The surface this binder covers on tRNA nucleotidyltransferase is a patch of strands, loops and helix where aromatic side chains lie among many acidic ones. The binder is a 72-residue minibinder with three helices.

Target sequence: MELKTTIEAKDIIDIIGLLEAEDIDIWLDGGWGVDALLEEQTRLHKDVDVIVHIDNVQKMQCVLERQGFRLASGGAPTNFVLRDEKGREVNVHPVRFDEKGNGIYRMENGEDWVYPREGFTGKGKVDNRRVHCLTAKTQMLCHTGYEPSEKDFNEMKALHQRFGVEYPEQYKNKF

Starting binder: MTPEEQRELTARVEAAYRLLARRFRLDEAAIAELTASVAGSIIENPGPDGDDSREKQIGFSLYQRARRRLAQ

Helix 3 makes most of the starting contacts, with help from the other two. Each round changes the baseline, meaning the best design so far. All structures and binding effects described here are computed predictions, not measurements.

Once I42S and R65L are introduced in round 1, the predicted interaction weakens sharply. In the baseline, Ile42 on helix 2 only grazes the target's Asn109, while Arg65 on helix 3 forms a salt bridge with the target's Glu111. Leucine cannot supply that charge, which may matter, but the variant cannot be placed reliably and neither change can be singled out. Both are dropped.

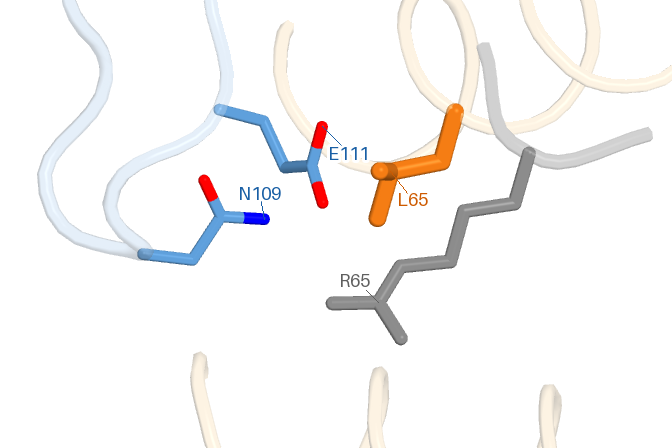
R65L beside the target's Asn109 and Glu111, with the old side chain gray, the new one orange and target residues blue. In every panel, a dashed line is a polar contact in that particular model; the text goes by what most predictions agree on, which may be fewer bonds.

With L20F and E55I in round 2, modelled binding is much weaker. Leu20 on helix 1 rests against the target's Gln170, and Glu55 on helix 3 brushes the target's Tyr146. A bulky ring or a beta-branched side chain might fit poorly, but there is no dependable bound structure to show it. The baseline stands.

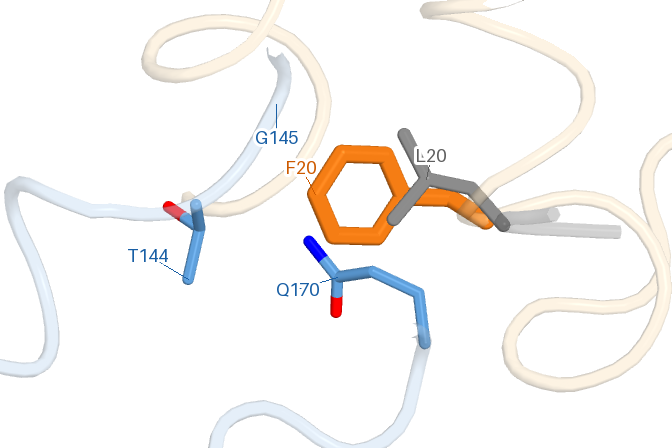
L20F, with the variant laid onto the earlier pose, near the target's Thr144, Gly145 and Gln170.

Round 3, N45Q with R65K, is predicted to be roughly affinity-neutral. At binder loop position 45, either amide only skims the target's Glu108. Lys65 loses arginine's packing against the target's Glu111 but keeps the salt bridge, suggesting that either positive side chain serves here. Neither change is kept.

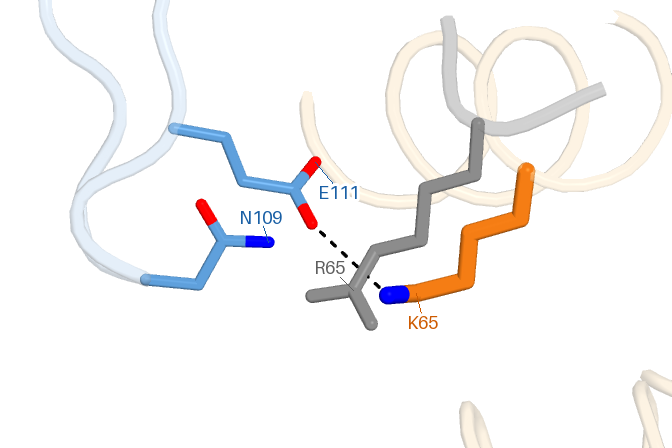
R65K beside the target's Asn109 and Glu111.

Once S61L is made in round 4, the computed interaction strengthens greatly. Ser61 on helix 3 hydrogen-bonds to the target's Asn109 and Glu111, whereas leucine lies against the target's Met107. Covering that nonpolar side chain probably pays more than polar bonds that compete with water. Contacts shift elsewhere too: the binder's Leu19 meets the target's Glu147, while the binder's Gln57 lets go of the target's Tyr105 and Met107. S61L enters the baseline.

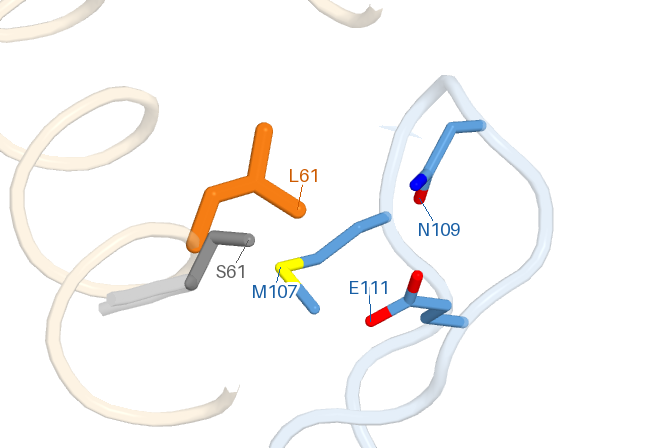
S61L among the target's Met107, Asn109 and Glu111.

With P48S in round 5, predicted binding falls steeply. Pro48, in the loop before helix 3, nestles against the target's Ser73, Gly74, Asn79 and Val81. The serine variant has no trustworthy placement. Proline offers both a nonpolar ring and a restrained backbone, and losing either could explain the result. Pro48 stays.

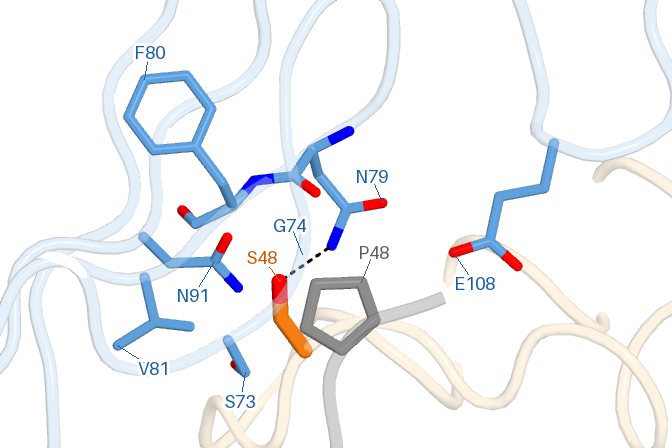
P48S with nearby target residues, including Ser73, Gly74, Asn79 and Val81.

Round 6 pairs E55N with Y63Q, both on helix 3, and is predicted to enhance affinity. In the current baseline, Glu55 sits near the target's Asp152, a like charge; neutral asparagine removes that pairing and contacts the target's Tyr146. Gln63 retains tyrosine's contacts with the target's Trp113 and Thr144, adds a hydrogen bond to that threonine and reaches the neighbouring Gly145. Reduced repulsion, the new bond or both could be responsible. Both changes are carried forward.

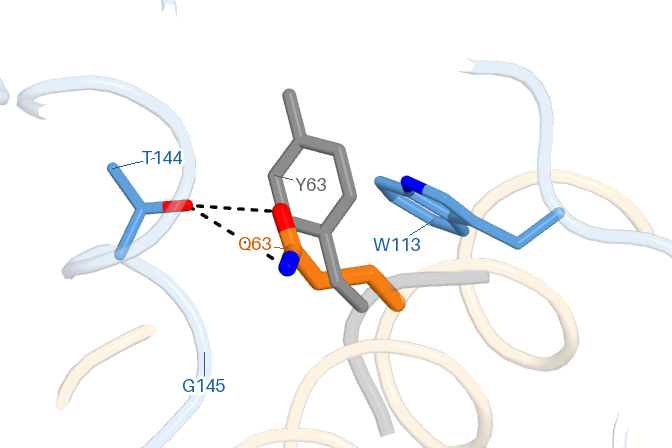
Y63Q beside the target's Trp113, Thr144 and Gly145.

Once K56F and R67K are introduced on helix 3 in round 7, the modelled interaction weakens. Lys56 engages the target through a salt bridge to Asp29, a hydrogen bond to Tyr115 and packing against His93. Phenylalanine preserves only the packing. Lys67, meanwhile, fails to hold arginine's contact with the target's Trp113. Either loss could contribute, and the pair is set aside.

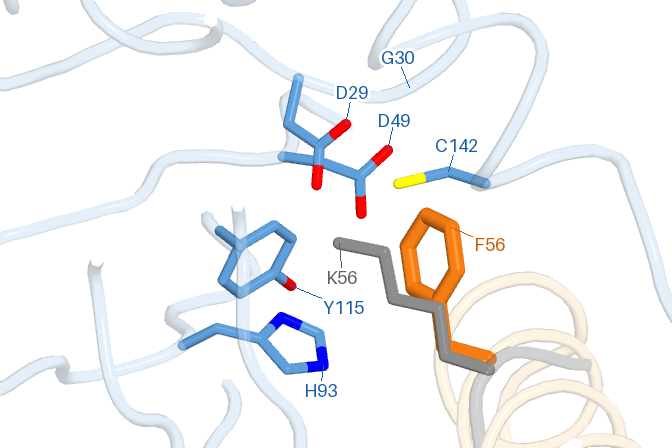
K56F among target residues including Asp29, His93 and Tyr115.

With A15R and Q64L in round 8, computed binding improves. On helix 1, Ala15 hardly reaches the target's Glu147, but the longer arginine lies along it and forms a salt bridge. On helix 3, Leu64 trades glutamine's hydrogen bonds to the target's Glu111 and Asp112 backbone for contact with the target's Trp113. Charge pairing and nonpolar burial are both plausible gains, though their shares are unknown. Both changes join the baseline.

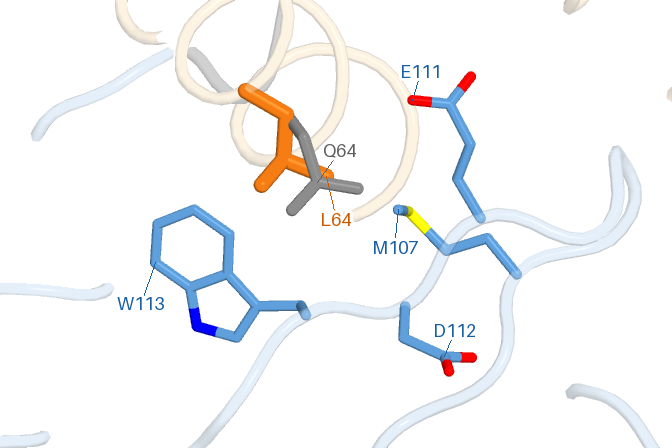
Q64L near the target's Met107, Glu111, Asp112 and Trp113.

For L20S in round 9, the prediction is essentially unchanged affinity. Leu20 on helix 1 now touches the target's Gly145 and Gln170. Serine replaces that packing with a hydrogen bond to the same glutamine, and the binder's Ile58 gains contact with the target's Tyr146. The exchange seems about even, and the baseline keeps leucine.

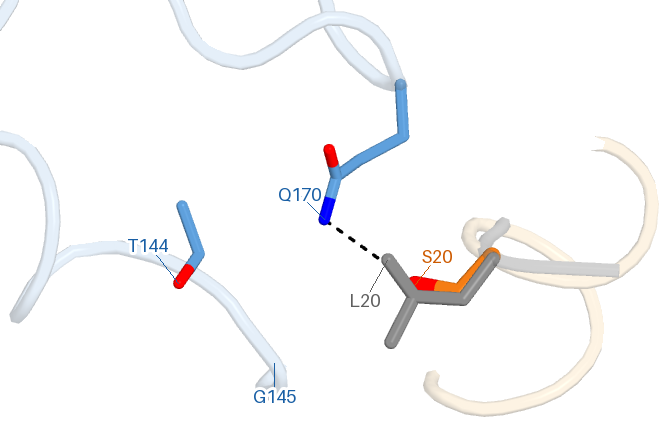
L20S near the target's Thr144, Gly145 and Gln170.

Once L20T is made in round 10, the predicted interaction persists much as before. Threonine still leans on the target's Gln170 but no longer reaches its Gly145, and the binder's Ile58 again meets the target's Tyr146. Leucine's full length appears dispensable, but the change brings no clear gain and is not adopted.

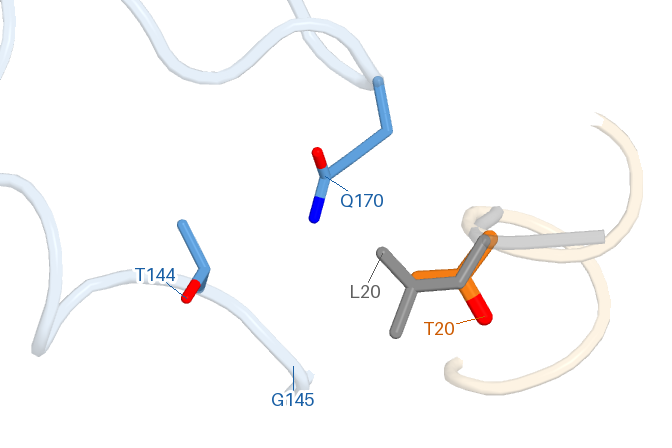
L20T near the target's Thr144, Gly145 and Gln170.

With L20Q in round 11, modelled binding holds about steady. Glutamine rests against the target's Gln170 and hydrogen-bonds to both it and the adjacent Tyr171, while the binder's Ile58 makes the same added contact. Such hydrogen bonds may merely replace those made with water, so extra contacts need not mean a better design. Leu20 remains.

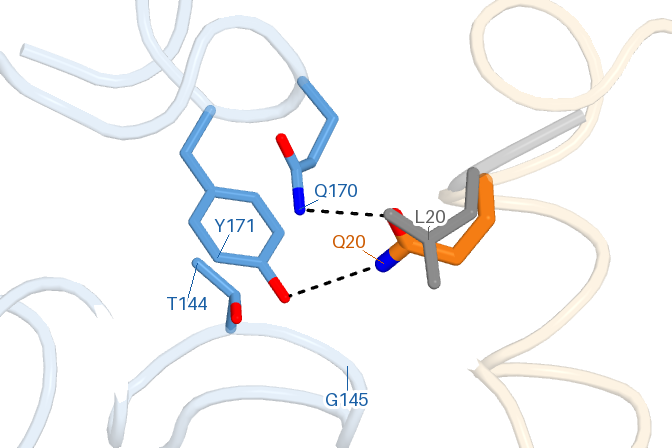
L20Q near the target's Thr144, Gly145, Gln170 and Tyr171.

Round 12, P46S with F60V, is predicted to reduce affinity severely. The binder's loop residue Pro46 only brushes the target's Glu108, whereas Phe60 on helix 3 sits among the target's Tyr105, Met107, Trp113 and Tyr115. Valine is probably too small to fill this largely aromatic site, although a looser loop could also hurt. No reliable bound arrangement emerges, and both changes are discarded.

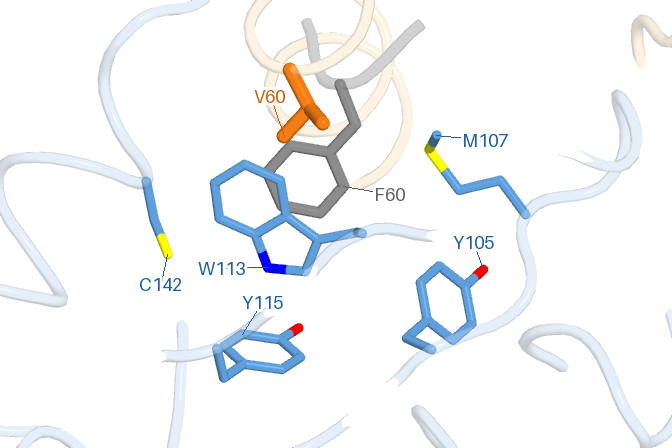
F60V among the target's Tyr105, Met107, Trp113, Tyr115 and Cys142.

Once D52E and N55M are introduced on helix 3 in round 13, the computed interaction weakens greatly. Asp52 forms a salt bridge with the target's Lys151 while lying near its acidic Asp47 and Asp49. Glutamate keeps the bridge and stays close to the latter aspartate. Met55, like asparagine, touches the target's Tyr146. Among other shifts, the binder's Ser53 loses its hydrogen bond to the target's Asn91, and the binder's Lys56 leaves the target's His93. These contacts do not readily explain so large a drop. The baseline is unchanged.

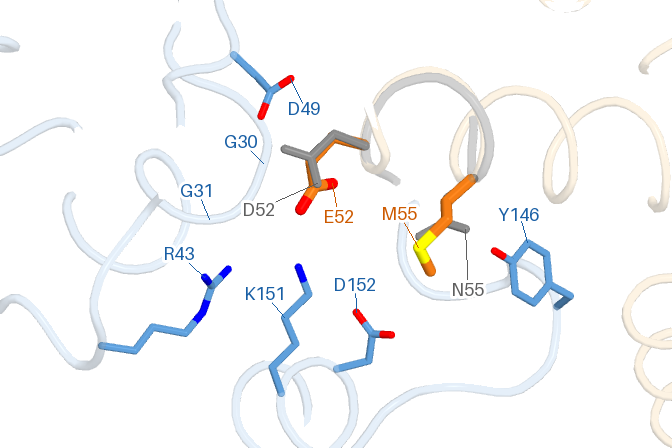
D52E and N55M among target residues including Asp49, Tyr146, Lys151 and Asp152.

With R15E and G47H in round 14, predicted binding is far weaker. Reversing the charge at binder position 15 removes its salt bridge to the target's Glu147. The binder's Arg12 takes over that partner, but Leu19 and Leu20 on the same helix lose packing. In the binder's loop, His47 presses on the target's Glu108, which glycine scarcely reaches. Charge repulsion may unsettle helix 1, or the loop may need glycine's flexibility. Neither change is retained.

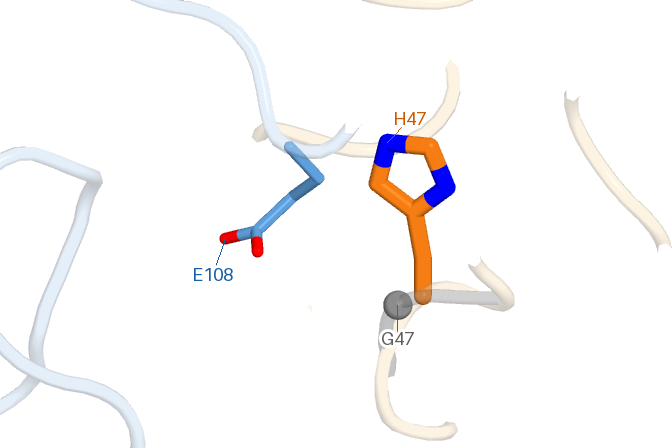
G47H beside the target's Glu108, with the old binder laid onto the new pose.

R68H, in round 15, is predicted to be about affinity-neutral. Arg68, near the end of helix 3, forms a salt bridge with the target's Glu111, while histidine makes no lasting contact. The bridge may be expendable because the binder's Arg65 already pairs with that glutamate. The baseline keeps arginine.

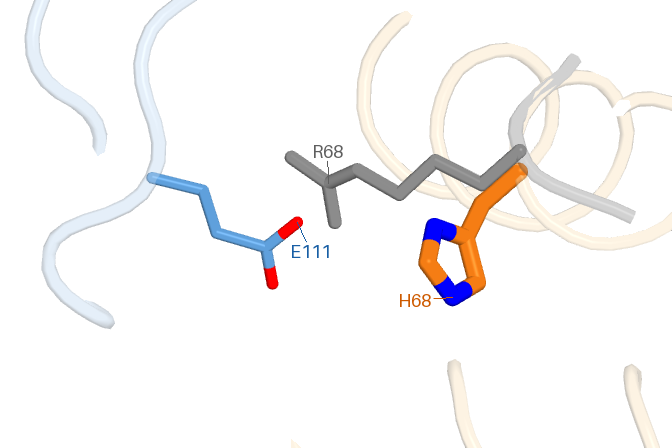
R68H beside the target's Glu111.

The best design overall is the baseline from round 8, which carries A15R, E55N, S61L, Y63Q and Q64L and is predicted to bind far better than the start.

Final binder: MTPEEQRELTARVERAYRLLARRFRLDEAAIAELTASVAGSIIENPGPDGDDSRNKQIGFLLQLRARRRLAQ

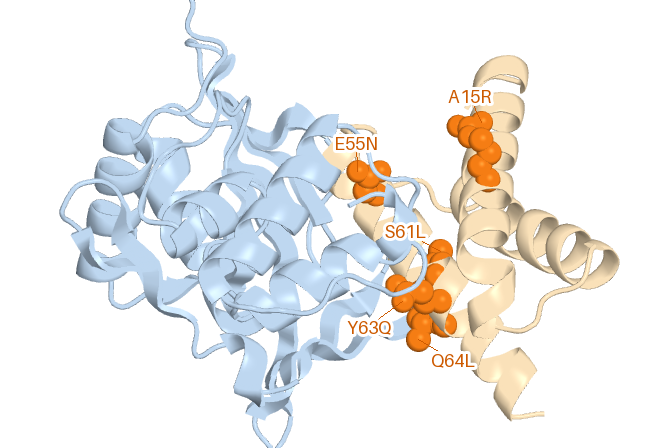
The whole final complex, with the target pale blue, the binder pale orange and side chains that differ from the start as orange spheres.

The predictions favor a nonpolar face on helix 3, formed by Phe60, Leu61 and Leu64, over the target's Met107, Trp113 and nearby tyrosines, together with proline at binder loop position 48. Leu61 and Pro48 have the clearest support because each is tested alone. Around this core, paired changes suggest a preference for matched polar groups: Lys56 at the target's Asp29, Arg15 at the target's Glu147, arginine or lysine at binder position 65 for the target's Glu111, and Gln63 at the target's Thr144. Near the start of helix 3, the favored combination is the short Asp52 and neutral Asn55.

Binder position 20 accepts leucine, serine, threonine or glutamine, and position 68 can spare its salt bridge. The predictions disfavor serine at binder position 48. They also caution, less certainly because these changes come in pairs, against shrinking Phe60, removing positive charge at binder positions 15, 56 or 65, lengthening the side chains at 52 and 55 together, or combining Phe20 with Ile55.